The target is the CRISPR-associated endoribonuclease Cas2 from Verrucomicrobiota.

Target sequence: MLVMLAYDTPEQKNQNFLRKEFERMGGVRVQYSIYLYSGEPHECERVIRYMQRVAKGIPGDIRLLPMEDSTWAAQIIITECAENTQRVAELKEFVKVW

Starting minibinder: SGVDEMKELLRAFLEAMQSGKSGSYEEMAEILSDAVEEVVEEAPEEDPAVDTAVAAFGEVIQFAYSSDDDDDDELIEKIREALEKIEEAENQ

Here is the predicted structure of the unmutated complex.
């Protein structure tokens, strides 16, 4: 199961907070302001509840999108940055080792 | 309670910093974030006292992430402010 964090907040301090917290829990950057977490359903539920509580009141647009791995795999890539693609591939490989 | 444990953690960091024994600010932010995560998991329903404590921790965490490890006086002030906010909410 995957959780995507997407944010558009006006202040750097808020962006830094969201990034640091999501990364601390095991999220990785896909592209600017878009992060991805991969885990079991209960782990994804915990990440969502935590982020909802700590980000409450931060201005702007902050969205969490839970999705199945098959939904992510169906994405259409028009262009990509190799570094970002490698980070996402490494996230999936880490989960498989478990 | 989880809020009492959060206050005790802030007091422990305050004492460590005032004695010159504090570690890195990012490590502190991670420890504070772990404490918030535990409280949120144990209190699934919204509670104004918990919500206030989480917001107060968020301000300390945000400062610690954004600061260099040489702003001890300002970080001490942020921790004191967080304790005051939590205690005020408990007395309402």
């Amino acid at each position: 199961m995957l959780v995507m964090l997407a944010y558009d907040t006006p202040e750097q301090k808020n962006q830094n907070f969201l990034r640091k917290e999501f990364e601390r829990m095991g999220g990785v950057r896909v592209q600017y302001s878009i992060y991805l977490y991969s885990g079991e359903p209960h782990e994804c539920e915990r990440v969502i509840r935590y982020m909802q509580r700590v980000a409450k009141g931060i201005p702007g647009d902050i969205r969490l999108l839970p999705m199945e791995d098959s939904t992510w795999a169906a994405q259409i890539i028009i262009t990509e940055c190799a570094e970002n693609t490698q980070r996402v591939a490494e996230l999936k490989e880490f989960v498989k080792v478990w | 309670s989880g809020v009492d444990e959060m206050k005790e953690l802030l007091r422990a960091f305050l004492e460590a910093m005032q004695s010159g024994k504090s570690g890195s600010y990012e490590e502190m932010a991670e420890i504070l974030s772990d404490a918030v995560e535990e409280v949120v998991e144990e209190a699934p329903e919204e509670d104004p006292a918990v919500d206030t404590a989480v917001a107060a921790f968020g301000e300390v965490i945000q400062f610690a992430y954004s600061s260099d490890d040489d702003d001890d006086d300002e970080l001490i002030e942020k921790i004191r402010e967080a304790l005051e906010k939590i205690e005020e909410a408990e007395n309402q």

All structures and outcomes below are model predictions, and none has been tested experimentally.

The first mutant, E26Q/E30D/E46S/V50L, presumably left the binder on par with the starting design, which stayed the reference. On helix 2, Gln26 traded a salt bridge with target Lys20 for a hydrogen bond and packing, while Asp30 still lay against target Arg24. Loop residue 46 lost its salt bridge to target Lys56, and Leu50, like the valine, only grazed target Arg53. Binder Tyr65 lost its hydrogen bond to target Glu21, but a new salt bridge from binder Glu41 to target Arg49 may have offset the losses.

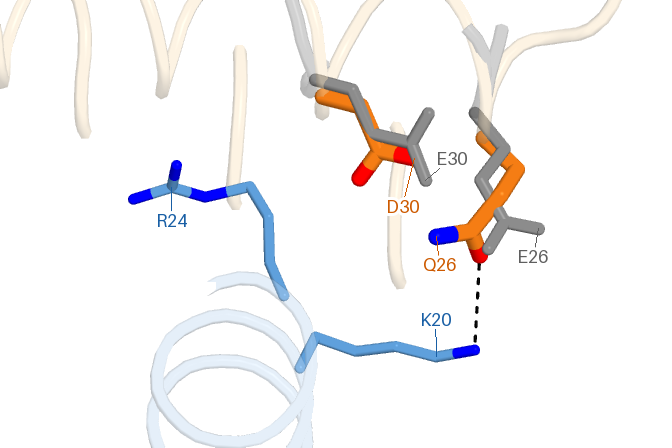
E26Q and E30D near target Lys20 and Arg24, with old side chains gray, new ones orange and target residues blue. Here and below, any dashes link polar atoms that lie close in one sampled model; the text follows the consensus of the predictions, so the two can differ.

With E41D/Y65R, predicted binding weakened sharply. Binder Glu41 had rested on target Arg46, and Tyr65, on helix 3, had covered target Phe17, Lys20 and Glu21. The mutant had no reliable pose, possibly because a flexible, charged arginine replaces a flat ring poorly.

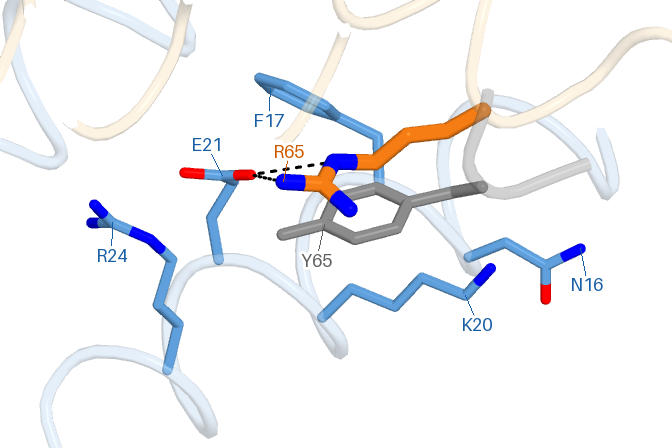
Y65R with target Asn16, Phe17, Lys20, Glu21 and Arg24.

By the model's reckoning, E37D/E45P/V54A/Y65M was a far weaker binder than the reference. It could not be placed with confidence. Besides removing the Tyr65 ring, it shortened the acid that paired with target Arg24 and trimmed binder Val54, which had met the target's own Val54. Loop residue 45 had made no lasting contact.

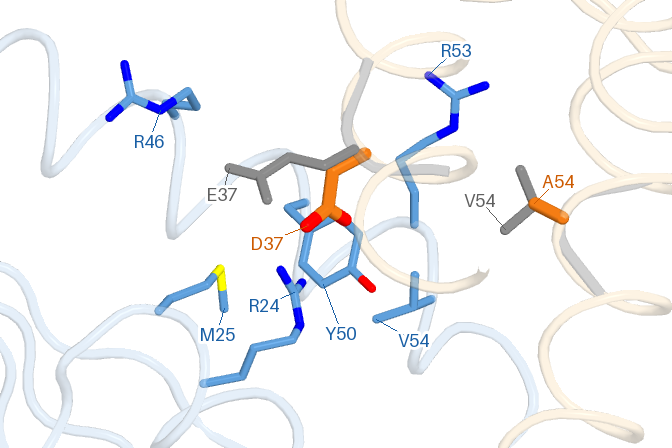
E37D and V54A, overlaid on the earlier pose, near target Arg24, Tyr50 and Val54.

In terms of binding the target, D34R/I61V presumably made the binder superior, and it became the reference. The contacts do not explain why. Arg34 replaced a salt bridge to target Arg24 with a nearby like charge, and binder Glu46 lost its pairing with target Lys56. Val61 sat against target Phe17, as the isoleucine had.

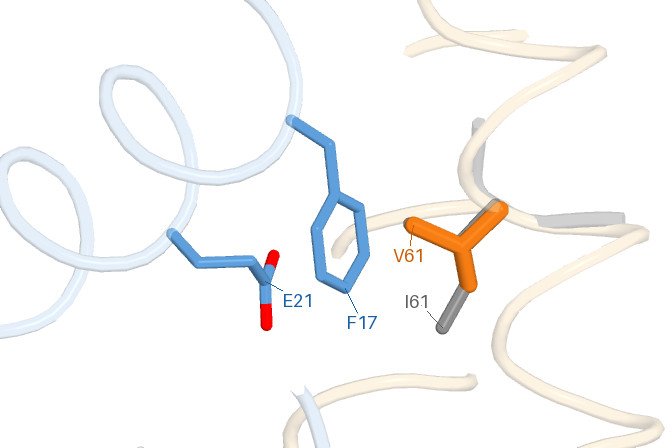
I61V beside target Phe17 and Glu21.

With V61M/Q62R, expected binding fell steeply. Both helix 3 residues still touched target Phe17, but Arg62 gave up the glutamine's hydrogen bond to target Asn14 and its packing on Lys13, while reaching Ile58. Perhaps the longer side chains fitted less well around the phenylalanine, or the added positive charge suited this lysine-bearing patch poorly.

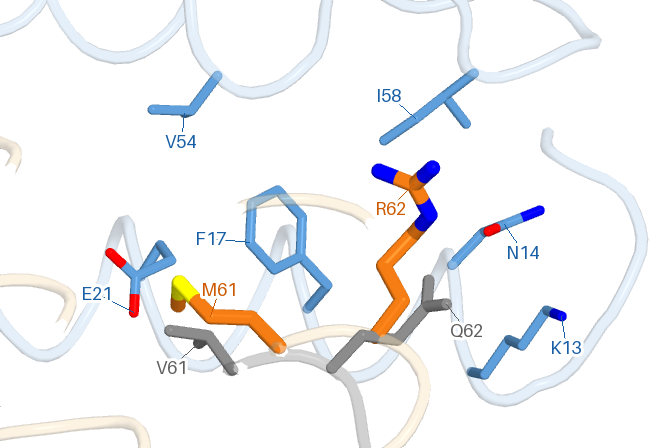
Q62R and V61M around target Lys13, Asn14, Phe17 and Ile58.

The model rated E37L/V50D/Q62D/Y65K a much weaker binder than the reference. No dependable pose emerged. Leucine cannot keep the salt bridge from position 37 to target Arg24, aspartate cannot donate a hydrogen bond as glutamine can, and lysine offers no ring to target Phe17. Position 50 had been marginal to the interface.

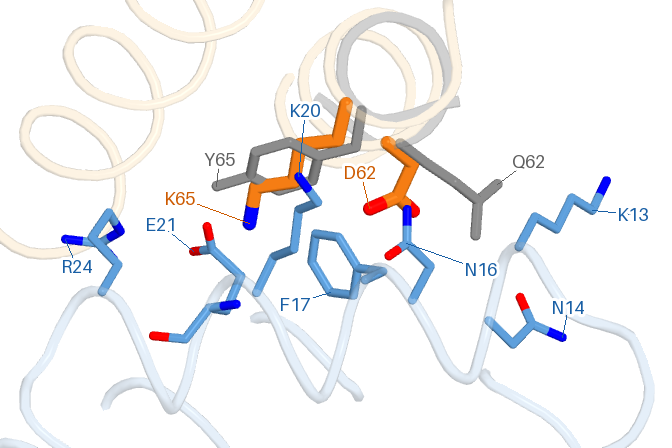
Y65K and Q62D, overlaid on the earlier pose, near target Asn14, Phe17 and Glu21.

Q62I/Y65D presumably left the binder far inferior to the reference. Its placement was uncertain, but isoleucine has no amide to offer target Asn14, and aspartate would bring a short acid toward target Glu21, where tyrosine had supplied both packing and a hydrogen bond.

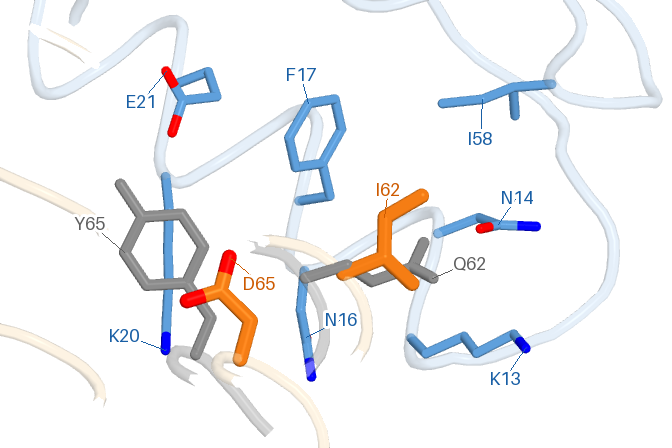
Y65D and Q62I with target Asn14, Phe17, Lys20 and Glu21.

With E30D/V61I, predicted binding weakened. The shorter Asp30 now scarcely reached target Arg24, while the restored Ile61 still touched target Phe17. E30D had been tolerated in the first mutant, which hints that valine suits position 61 better, though neither substitution was tried alone.

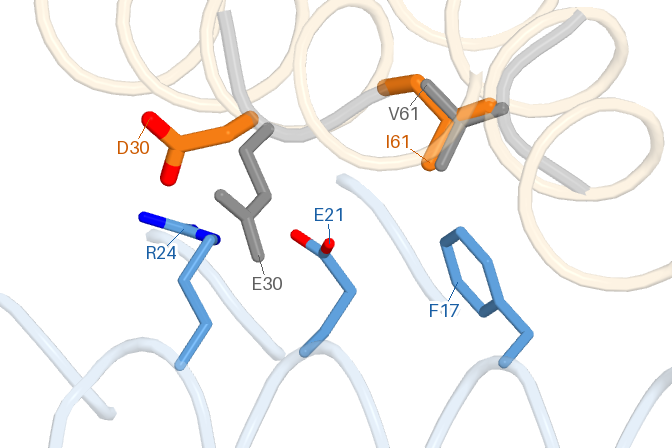
V61I and E30D near target Phe17, Glu21 and Arg24.

By the model's reckoning, E26D/A55E/G58L/S66N was a stronger binder, and it took over as the reference. Asp26 kept the salt bridge to target Lys20, and three small helix 3 residues that had contributed little gave way to ones that reached the target. Glu55 paired with target Lys56, and Leu58 packed against target Phe17, Arg53 and Val54. Asn66 lay on target Lys13 and hydrogen-bonded to its backbone and to Asn16. Together these plausibly outweighed the packing lost between the two Val54 residues and between binder Gln62 and target Lys13.

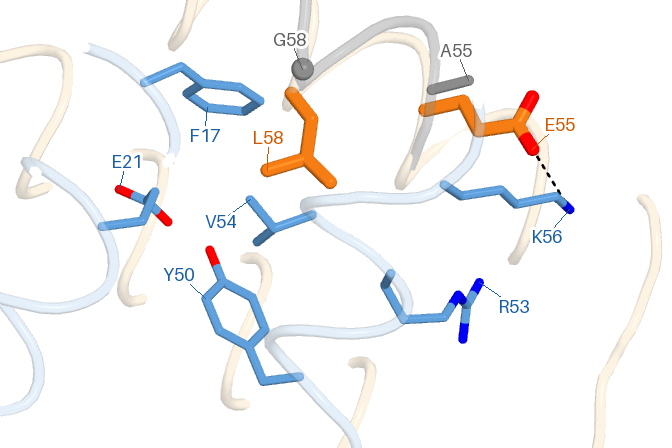
G58L and A55E among target Phe17, Arg53, Val54 and Lys56.

For binding the target, D26E/E41R/D51S/E55H was presumably far inferior to the new reference. Glu26 still paired with target Lys20, but Ser51 and His55 lost the salt bridges to target Arg53 and Lys56. Arg41 no longer packed on target Arg46, though it had a backbone hydrogen bond with Arg49. Removing acids and adding a base opposite this positively charged stretch was the likely cost.

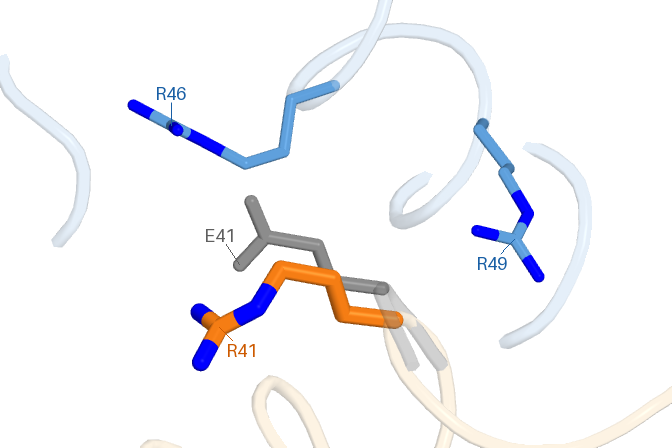
E41R near target Arg46 and Arg49.

With Y65R/N66Y, modelled binding dropped markedly. Arg65 formed a salt bridge with target Glu21, but lost the tyrosine's packing and put positive charge near target Arg24. Tyr66 settled against target Lys13, Asn16 and Phe17, without the asparagine's hydrogen bond to Asn16. Apparently a salt bridge and a ring one position along could not replace the original pair.

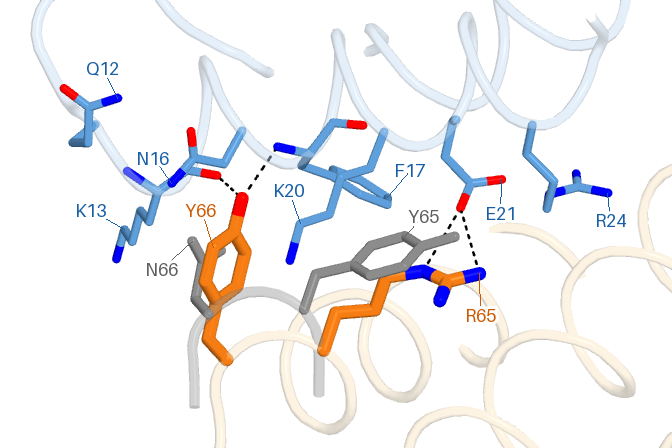
Y65R and N66Y with target Lys13, Asn16, Phe17, Glu21 and Arg24.

The model judged Y65E/N66I a far weaker binder than the reference. It found no convincing pose. Glutamate would face the like charge of target Glu21, and isoleucine's side chain cannot hydrogen-bond to target Lys13 or Asn16.

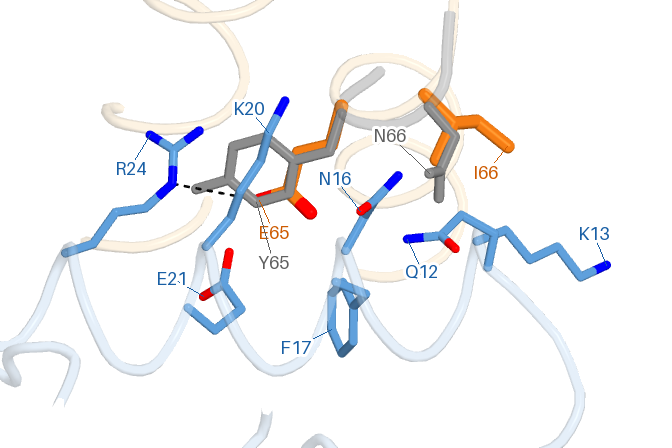
Y65E and N66I near target Lys13, Asn16, Phe17 and Glu21.

E37W/V61Y/Y65L/N66Y presumably made binding much poorer than the reference's. In the reference, Glu37 bridged target Arg24 and Arg46 while lying on Met25 and Tyr50, and tryptophan would forfeit both charge pairs. Tyr61 may also have crowded target Phe17, but with no trustworthy pose and positions 65 and 66 altered too, the cause stayed open.

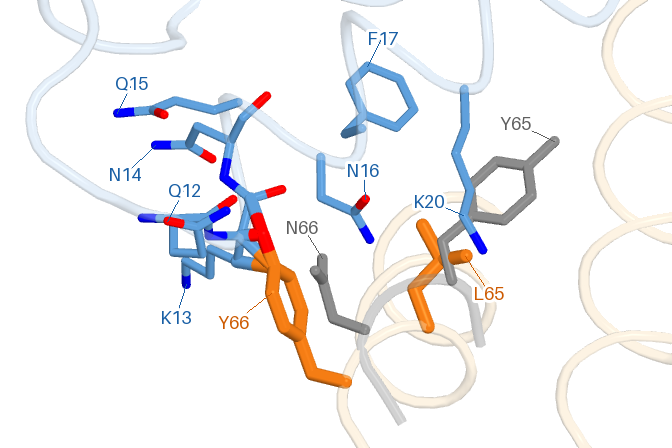
N66Y and Y65L beside target Lys13, Asn16, Phe17 and Lys20.

With D26R/E30R/R34I/E37I, predicted binding weakened drastically. The complex was too uncertain to read. This mutant stripped helix 2 of the acids facing target Lys20, Arg24 and Arg46 and put arginines at 26 and 30, so repulsion is a reasonable guess.

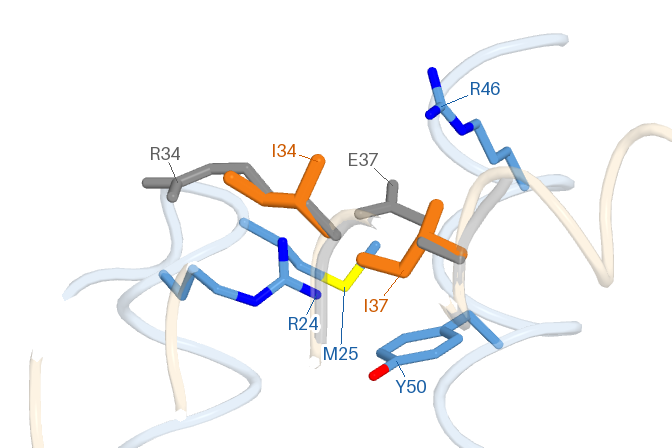
E37I and R34I, overlaid on the earlier pose, near target Arg24, Met25, Arg46 and Tyr50.

By the model's reckoning, V36L/L58K was a weaker binder than the reference. Leu36 kept the contact with target Tyr50 and added Val54. Lys58 still touched target Phe17 and Val54, even hydrogen-bonding to the latter's backbone, but no longer packed on Arg53. Binder Glu55 also lost target Lys56. A positive charge probably suited this greasy spot, flanked by basic residues, less than leucine did.

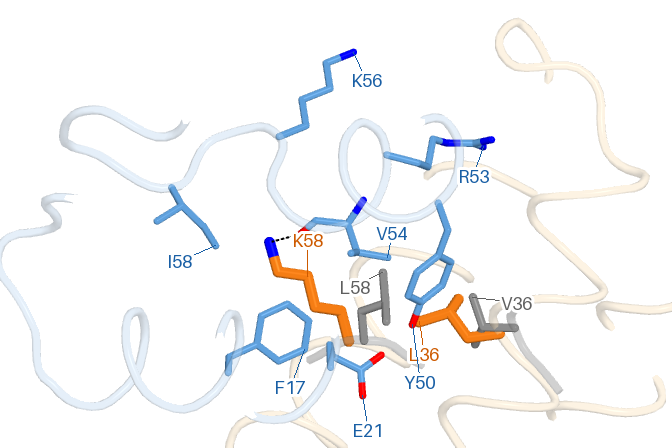
L58K and V36L among target Phe17, Tyr50, Arg53, Val54 and Lys56.

In terms of binding, V40T/E41K/E55H/Y65F was presumably far inferior to the reference. The more polar Thr40 lost target Tyr50, Lys41 only brushed target Arg46, and His55 touched target Lys56 without a salt bridge. Phe65 lost the hydrogen bond to target Glu21 and the packing on Phe17. The missing hydroxyl cannot be singled out, especially as the first mutant lost that bond with no net predicted cost.

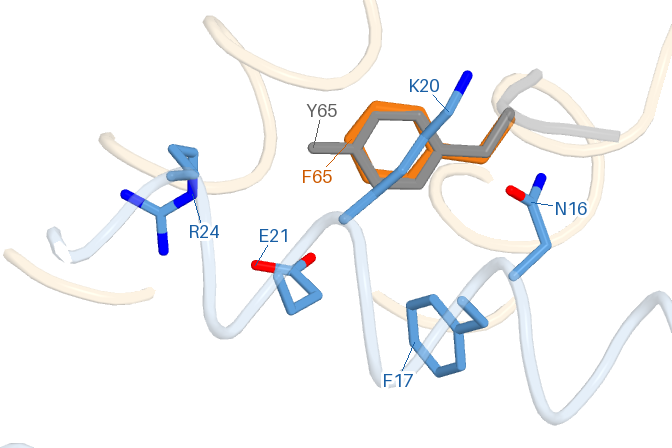
Y65F with target Asn16, Phe17, Lys20 and Glu21.

With S33V/L58Y/Q62F/N66K, expected binding was much weaker. The model could not settle on a pose. Binder Ser33, Gln62 and Asn66 had hydrogen-bonded to target Glu21, Asn14 and Asn16, respectively, and all were replaced. New rings at 58 and 62 may also have been too bulky beside target Phe17.

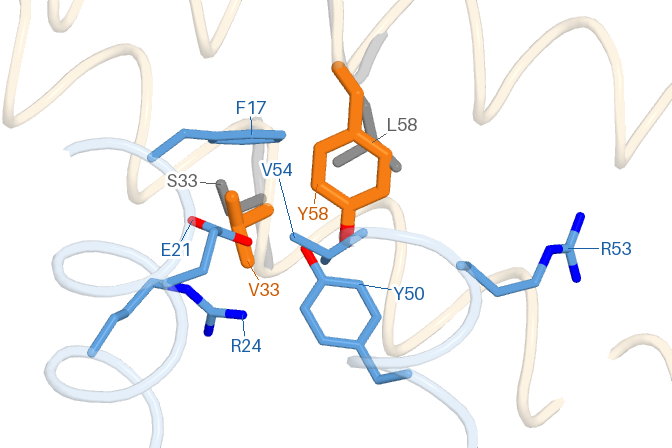
L58Y and S33V, overlaid on the earlier pose, near target Phe17, Glu21, Arg24 and Val54.

The best design overall therefore carried D34R/I61V and E26D/A55E/G58L/S66N. It had a confidently modelled interface and was predicted to bind far better than the start.

Final sequence: SGVDEMKELLRAFLEAMQSGKSGSYDEMAEILSRAVEEVVEEAPEEDPAVDTAVEAFLEVVQFAYNSDDDDDDELIEKIREALEKIEEAENQ

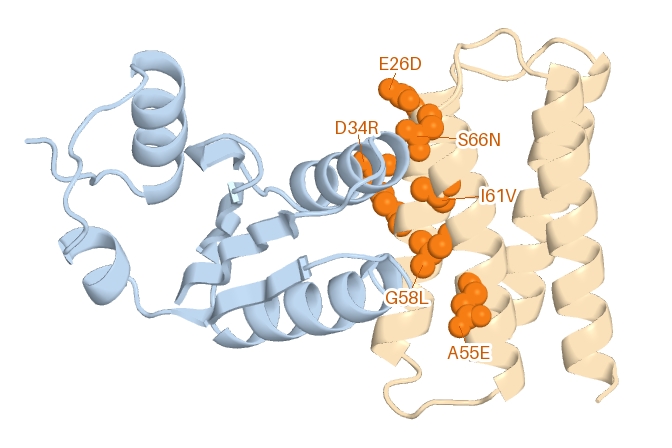
The final complex, with the target pale blue, the binder pale orange and side chains that differ from the start as orange spheres.

Substitutions always came in groups, so preferences at single positions are inferences. The predictions favor a binder that surrounds target Phe17 with Leu58, a compact Val61 and Tyr65. Every mutant that replaced Tyr65 was predicted to bind far worse. Beside these, they favor the amides Gln62 and Asn66 for hydrogen bonds to target Lys13, Asn14 and Asn16, with Ser33 for target Glu21 and Val36 and Val40 against target Tyr50.

They also favor acids facing the target's basic residues: Asp26 for Lys20, Glu30 for Arg24, Glu37 for Arg24 and Arg46, Glu41 near Arg46, Asp51 for Arg53 and Glu55 for Lys56. They disfavor replacing the aromatic ring at 65, adding bulk at 61 or 62, stripping several acids at once, and adding positive charge along this face, with binder Arg34 as the unexplained exception.